Editing a minibinder against a Streptomyces DUF3263 protein

The target is a DUF3263 domain-containing protein from Streptomyces.

Target sequence: MLNEPQPDPISDEPLDIAPRGFIGTEMQRATLHAELKATGVELGAYDRLIVDWLAGWDYPTVATIASLIRRAAHGPK

Starting binder: DPSDYARYRSVLNLNGVEREYYGRARPKPNNLNLFYIDEELGAWIHIVISKSGKLARASLLLPDKVKSADAEIKGDSAYLVLDDDITLILEKQ

Modelled complex:
């Protein structure tokens, strides 16, 4: 985390600007799994493989995916 | 301009066999990215470099597994240990 901007939190709102930050892969993986767990969906082996792959992407991408999962779980108004 | 993007050499050591990849790091908001496809391995390699140039991440997607690592960039290079027998050297040219 040294010399990197503070990571933006996972947004509850649609994103117009890329989230800032660079955090470790294990933290990104945990973030994606936490949001998926909140949805109640079951993950098969291939789902987990792809989530692990996505967890290695850049933070703006991971944070956007996490935000999408979170917002989908809460439903549109 | 894409021709101005920084060039990197990446050396994957997979079970004792080295493979080299070269590419220009594409800028994205808040980071730089490299992406390699190795059709002989059936592998995709994704590298993320922080905007400060101090941190790197590499992910290797093989047909049945994903291995990832984070490391500091020291000078112009980083050494990433993805698994016991899988390493990647990232080197700015």
């Amino acid at each position: 985390m040294l010399n990197e901007p503070q990571p933006d939190p996972i947004s509850d709102e649609p994103l117009d600007i890329a989230p800032r930050g660079f955090i470790g892969t294990e933290m990104q993986r945990a973030t994606l799994h936490a949001e998926l767990k909140a949805t109640g969906v079951e993950l098969g082996a291939y789902d987990r493989l792809i989530v692990d792959w996505l967890a290695g992407w850049d933070y703006p991408t991971v944070a956007t995916i996490a935000s999408l999962i979170r917002r989908a779980a809460h439903g549109p108004k | 301009d894409p021709s101005d993007y920084a060039r990197y050499r990446s050396v994957l050591n997979l079970n004792g066999v080295e493979r080299e990849y070269y590419g220009r790091a594409r800028p994205k908001p808040n980071n730089l990215n490299l992406f390699y496809i190795d059709e002989e391995l059936g592998a995709w390699i994704h590298i993320v470099i922080s905007k400060s140039g101090k941190l790197a991440r590499a992910s290797l997607l093989l047909p049945d597994k994903v291995k990832s690592a984070d490391a500091e960039i020291k000078g112009d290079s980083a050494y990433l240990v993805l698994d016991d027998d899988i390493t990647l050297i990232l080197e700015k040219q």

All structures and binding outcomes here were computed, not measured in the lab.

The first round, N31W+S50I, sharply decreased the binder's predicted affinity. Its Asn31 had hydrogen-bonded to the target's Asp58, while its Ser50 had bonded to the target's Glu4 and rested against Phe22. The variant could not be placed reliably, perhaps because two small polar side chains had become bulkier and more hydrophobic. The starting design remained the incumbent.

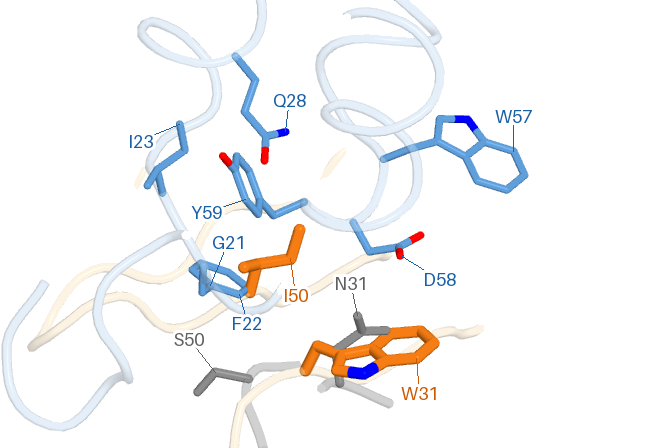
N31W+S50I overlaid on the incumbent's pose, with old side chains gray, new ones orange, and target residues including Phe22 and Asp58 blue. Throughout, dashed lines are the polar contacts of just the one model drawn; the discussion ignores those that don't recur across predictions.

K28R+R57K came next, and the prediction was favorable. The binder's Lys57 kept arginine's contact with target Phe22 and its bonds to the backbone of Ile23 and Trp57, but exchanged Thr25 and Gly56 for Gly24 and a hydrogen bond to Gln28. The binder's Arg28 only grazed target Thr61, giving up lysine's salt bridge to Asp58. Neither edit could be credited alone, and both entered the incumbent.

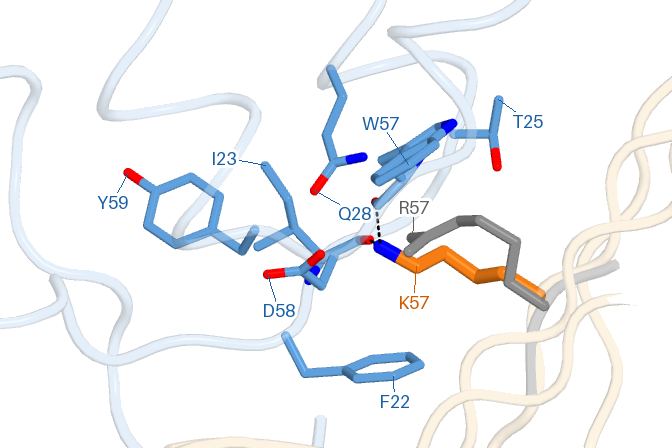
R57K with target Phe22, Ile23, Thr25, Gln28 and Trp57.

Relative to the new incumbent, F35S+L55E was predicted to bind far worse, and no dependable pose emerged. The binder's Phe35 had lain against target Trp53, and its Leu55 against target Met1, Glu4 and Phe22. Serine probably removed useful hydrophobic surface, while glutamate would have brought negative charge close to Glu4.

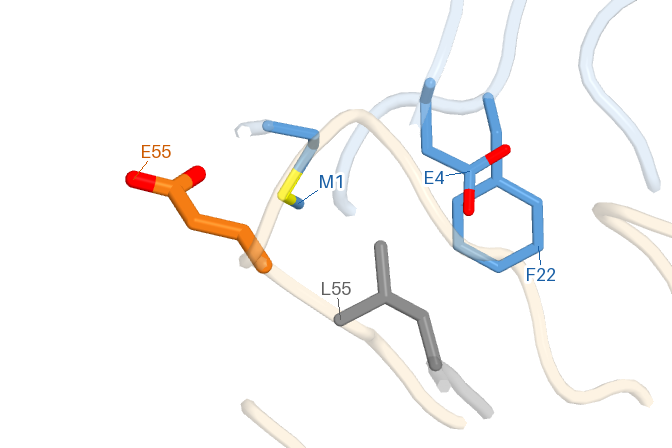
L55E overlaid on the incumbent's pose, beside target Met1, Glu4 and Phe22.

The computed outcome of K54G+V66R was a large loss, again without a trustworthy pose. The binder's Lys54 had touched target Asn3, and its Val66 had nestled against Leu49, Asp52 and Trp53 on a target helix. Glycine left no side chain for the first contact, and arginine may have been too long for the second site.

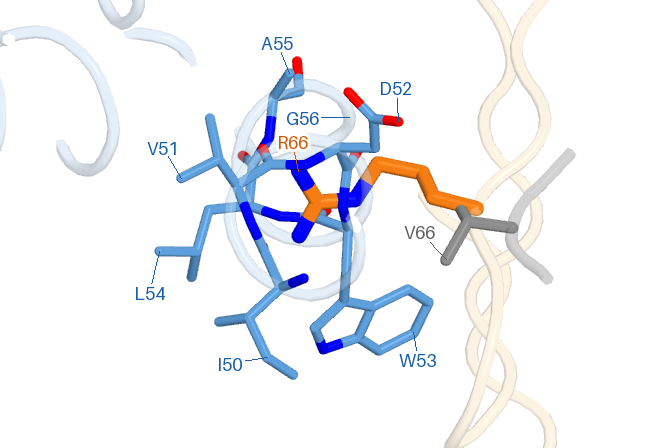
V66R overlaid on the incumbent's pose, near target Asp52 and Trp53.

With R28I+H46D, the modelled grip loosened. The binder's Ile28 gained contact with target Asp58, but its Asp46 reached only Trp53, whereas histidine had touched both that tryptophan and Trp57. A short, charged side chain was plausibly a poor substitute for a ring against this aromatic pair.

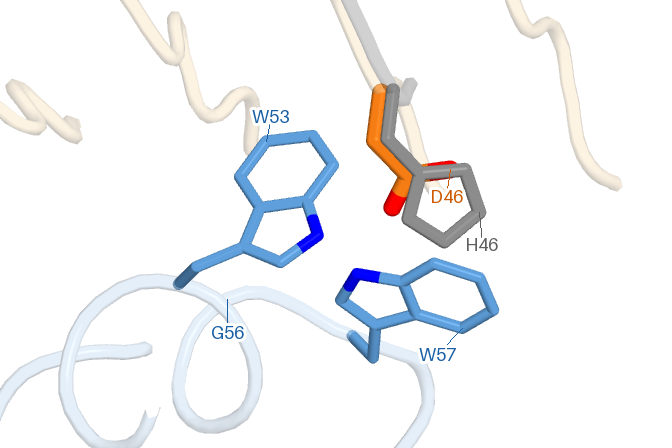
H46D with target Trp53, Gly56 and Trp57.

D64E+V66T left predicted affinity about the same, and the incumbent stayed. Binder position 64 just brushed target Leu49 with either acid. Threonine at 66, close to valine in shape, kept the contacts with target Asp52 and Trp53 and replaced packing against Leu49 with a hydrogen bond to its backbone.

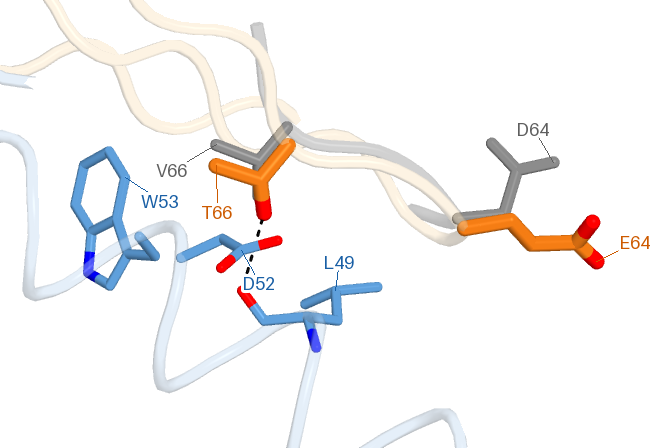
D64E+V66T with target Leu49, Asp52 and Trp53.

For K54H+V66D, the computed verdict was strongly unfavorable. The binder's His54 lost target Asn3 and scarcely reached Glu4. Its Asp66 held only target Trp53, letting go of Leu49 and Asp52. Since neutral threonine had been tolerated, a negative charge beside Asp52 was a likely problem, although the loss at 54 may also have mattered.

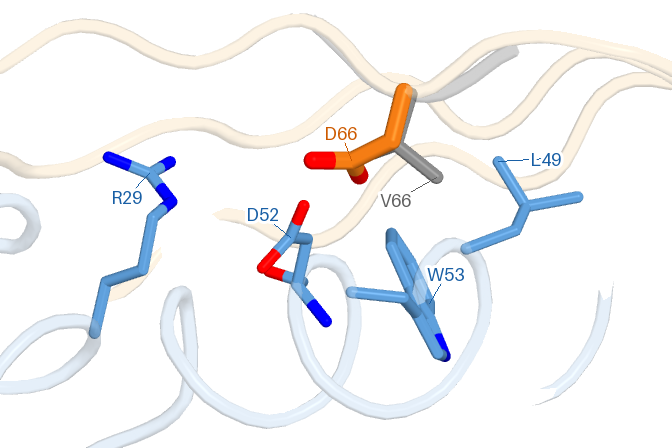
V66D with target Leu49, Asp52 and Trp53.

Compared with the incumbent, P29M+H46L was expected to bind worse. The binder's Met29 added target Pro60 to proline's contact with Ala18, and its Leu46 still touched both target tryptophans, while other contacts shifted in both directions. These changes did not clearly explain the decline, though losing proline's rigidity or histidine's flat ring may have contributed.

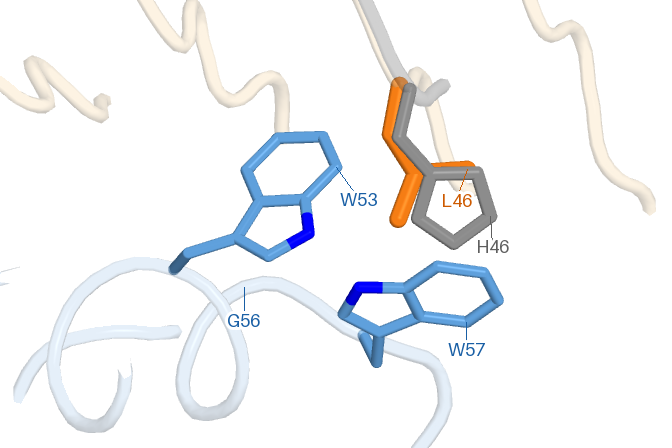
H46L with target Trp53, Gly56 and Trp57.

N30D+L55K brought a large predicted loss in target engagement, leaving no credible pose. The binder's Asn30 had bonded to the backbone of target Pro19 and touched Arg20 and Pro60. Lysine at 55 might have complemented target Glu4, but it also put a charge where leucine had met the hydrophobic Met1 and Phe22. This round alone could not separate the edits.

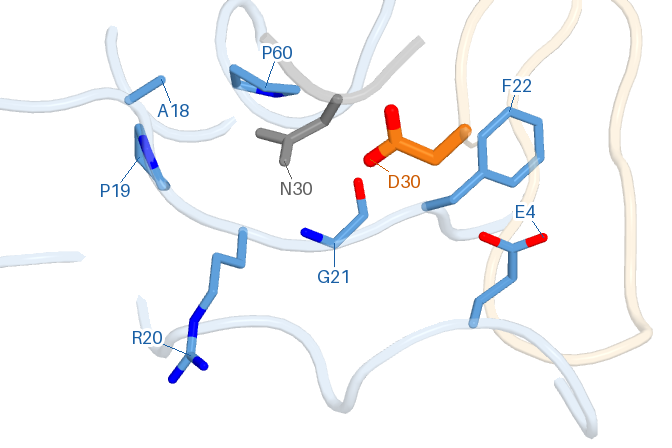
N30D overlaid on the incumbent's pose, near target Pro19, Arg20 and Pro60.

The predicted hold of R28Y+D70L on the target weakened. The binder's Asp70 had touched target Gly24 and hydrogen-bonded to both the backbone and side chain of Thr25. Leucine could make neither bond and leaned against Met1 and Phe22 instead, while the binder's Tyr28 hardly met target Asp58. The new hydrophobic contacts apparently did not repay what was lost.

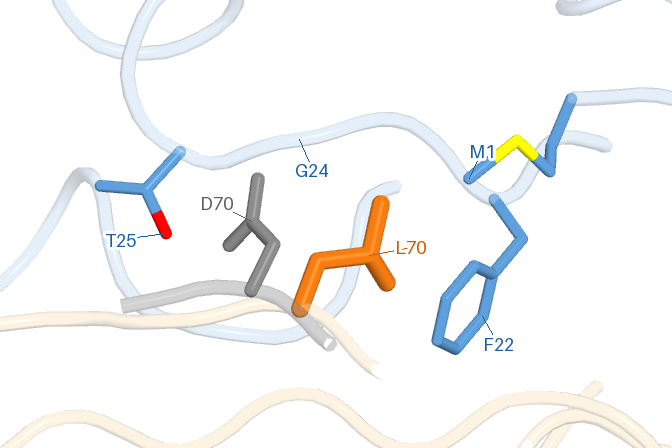
D70L with target Met1, Phe22, Gly24 and Thr25.

N30D+N31S increased predicted affinity. The binder's Asp30 formed a salt bridge with target Arg20, kept Pro60, and bonded to the backbone of Gly21 instead of Pro19. The backbone of the binder's Pro29 also gained a bond to Arg20, while its smaller Ser31 drew back from target Asp58. Charge pairing with Arg20 offered a plausible reason, though Ser31 may have helped. Both edits joined the incumbent, and their success pointed to L55K as the likelier cause of the earlier N30D+L55K loss.

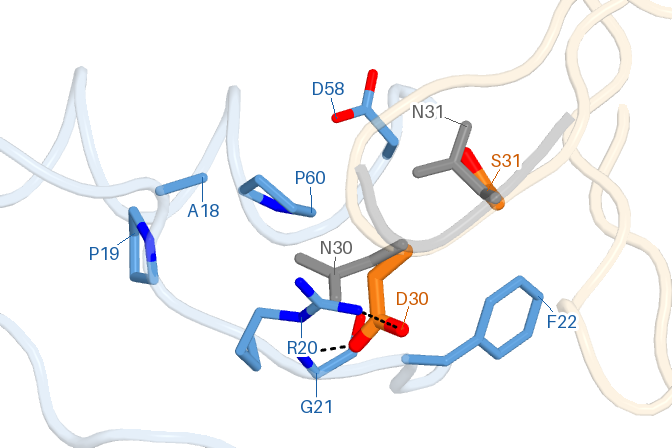
N30D+N31S with target Pro19, Arg20, Gly21, Asp58 and Pro60.

When P29G+K65R was evaluated, the prediction was heavily unfavorable. Binder position 65 only skimmed target Leu49 before and after. Glycine at 29, however, lost proline's contact with target Ala18 and the bond to Arg20, and the binder's neighboring Asp30 lost its salt bridge. Proline had probably been holding this loop in a useful shape.

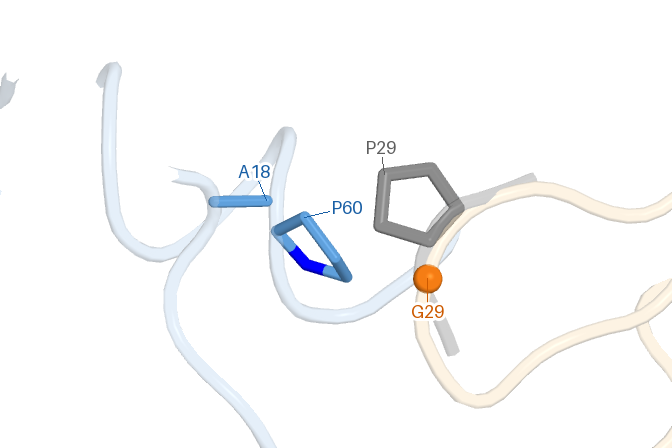
P29G with target Ala18 and Pro60.

Against the incumbent, V48E+D64I was predicted to bind much worse, and its position on the target was uncertain. The binder's Val48 had sat against target Trp57 and Asp58, so glutamate would have placed one acid beside another. That seemed the likelier cause, as the binder's Asp64 had made only marginal contact with target Leu49.

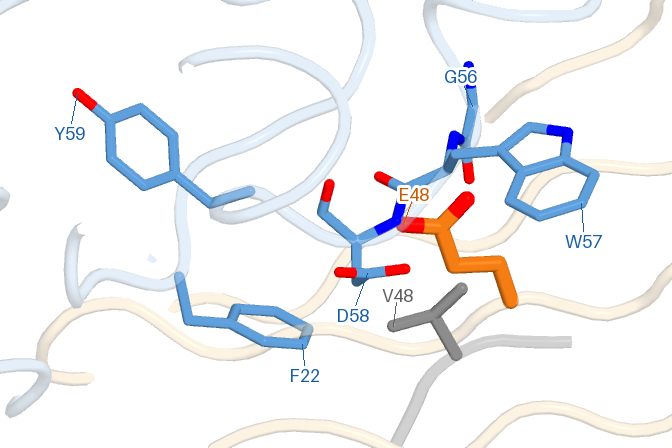
V48E overlaid on the incumbent's pose, near target Trp57 and Asp58.

The modelled result of S31M+E72Q was a steep loss. Binder position 72 had no lasting target contact in either form. The binder's Met31 pressed against target Asp58 and Pro60, but its Asp30 lost Gly21 and Pro60, and its Pro29 lost the bond to Arg20. Bulk at 31 may have displaced the adjoining loop, which would also fit the result with tryptophan.

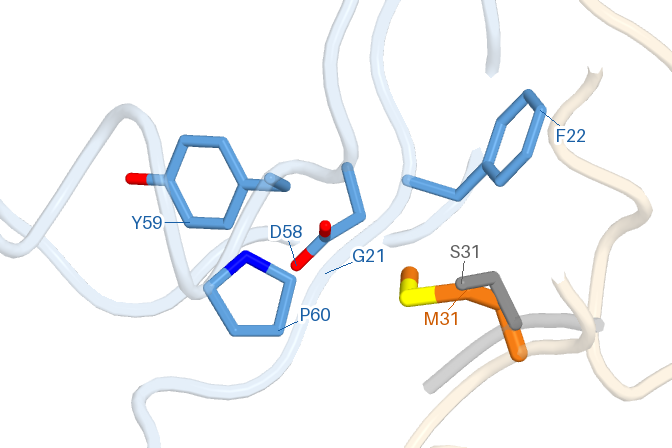
S31M with target Gly21, Asp58 and Pro60.

With I49F+D70E, the computed grip neither tightened nor loosened appreciably, so the pair was not kept. Binder position 49 stayed at the fringe of target Phe22. Glutamate at 70 lost target Met1 and the bond to Thr25's side chain, but retained Gly24 and the bond to Thr25's backbone. Alongside the leucine result, this suggested that the backbone bond was the one worth preserving.

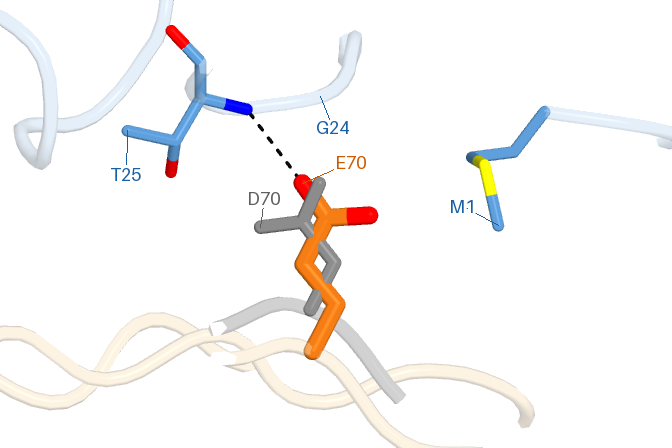
D70E with target Met1, Gly24 and Thr25.

D30E+S59E made no clear difference to predicted affinity and was also set aside. The binder's Glu30 still bonded to the backbone of target Gly21 but lost the salt bridge with Arg20. Its Glu59 added hydrogen bonds to target Trp53 and Trp57, where serine had simply touched Trp53, yet the binder's Phe35 and His46 lost contact with Trp53. Gains and losses may have cancelled.

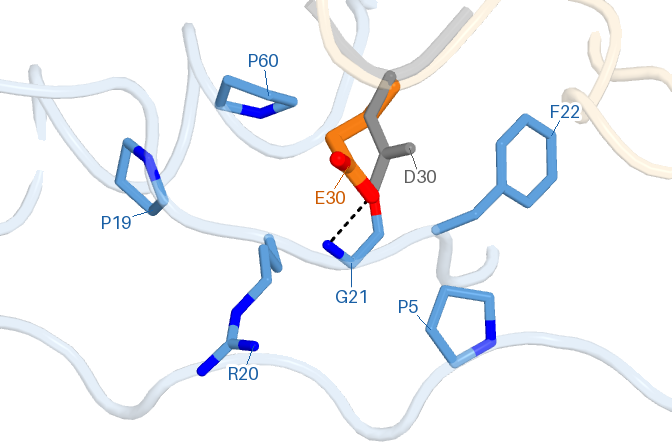
D30E with target Arg20, Gly21 and Pro60.

R28M+V66I drew a strongly unfavorable prediction. In the current incumbent, the binder's Arg28 formed a salt bridge with target Asp58 and a hydrogen bond with Thr61. Methionine made neither, and the binder's Asp30 also lost its bridge to target Arg20. Isoleucine at 66 kept valine's partners, Leu49, Asp52 and Trp53, so the lost polar contacts were the more visible explanation, although crowding at 66 could not be excluded.

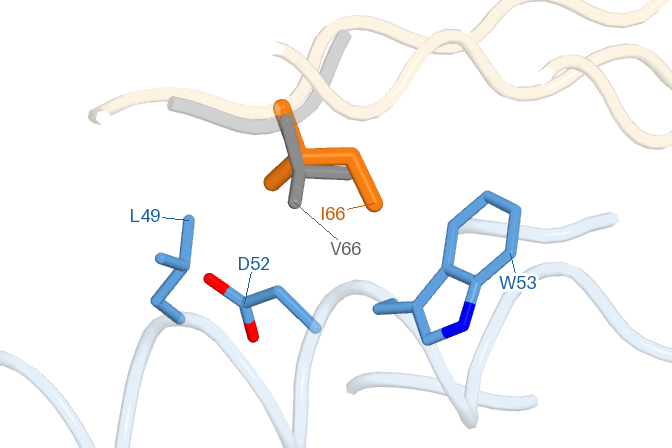
V66I with target Leu49, Asp52 and Trp53.

The best design overall carried K28R+N30D+N31S+R57K. It was predicted to bind far better than the starting design, and its interface was modelled with confidence.

Final binder: DPSDYARYRSVLNLNGVEREYYGRARPRPDSLNLFYIDEELGAWIHIVISKSGKLAKASLLLPDKVKSADAEIKGDSAYLVLDDDITLILEKQ

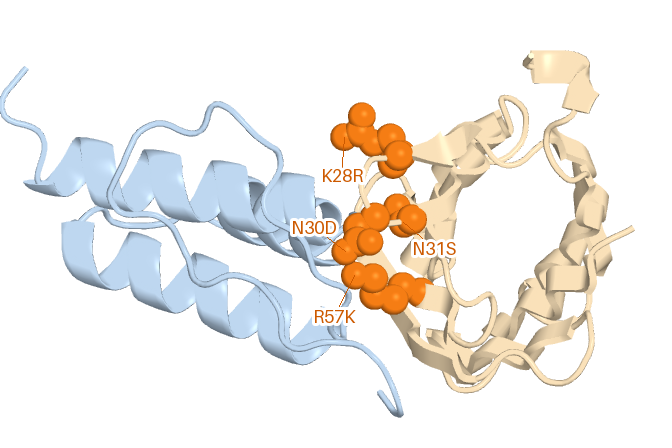
The final complex, with the target pale blue, the binder pale orange, and side chains that differ from the start as orange spheres.

Because edits came in pairs, the preferences at individual positions remained inferences. The predictions favored a largely uncharged surface over the target's Trp53 and Trp57, supplied by the binder's Phe35, Trp44, His46, Val48, Ser59 and Leu61. They also favored a compact, neutral valine or threonine at binder position 66, and hydrophobic leucine at 55 against target Met1 and Phe22.

Around that surface, they favored matched polar groups on the binder: Arg28 for target Asp58 and Thr61, an acid at 30 for target Arg20 and Gly21, Lys57 for target Gln28 and the nearby backbone, and an acid at 70 for target Thr25. Rigid proline at 29 and a small residue at 31 appeared to support the loop facing Arg20. The modelled losses argued against charge at binder positions 55 and 66, acids at 46 and 48, bulk at 31, and hydrophobic replacements at 28 and 70.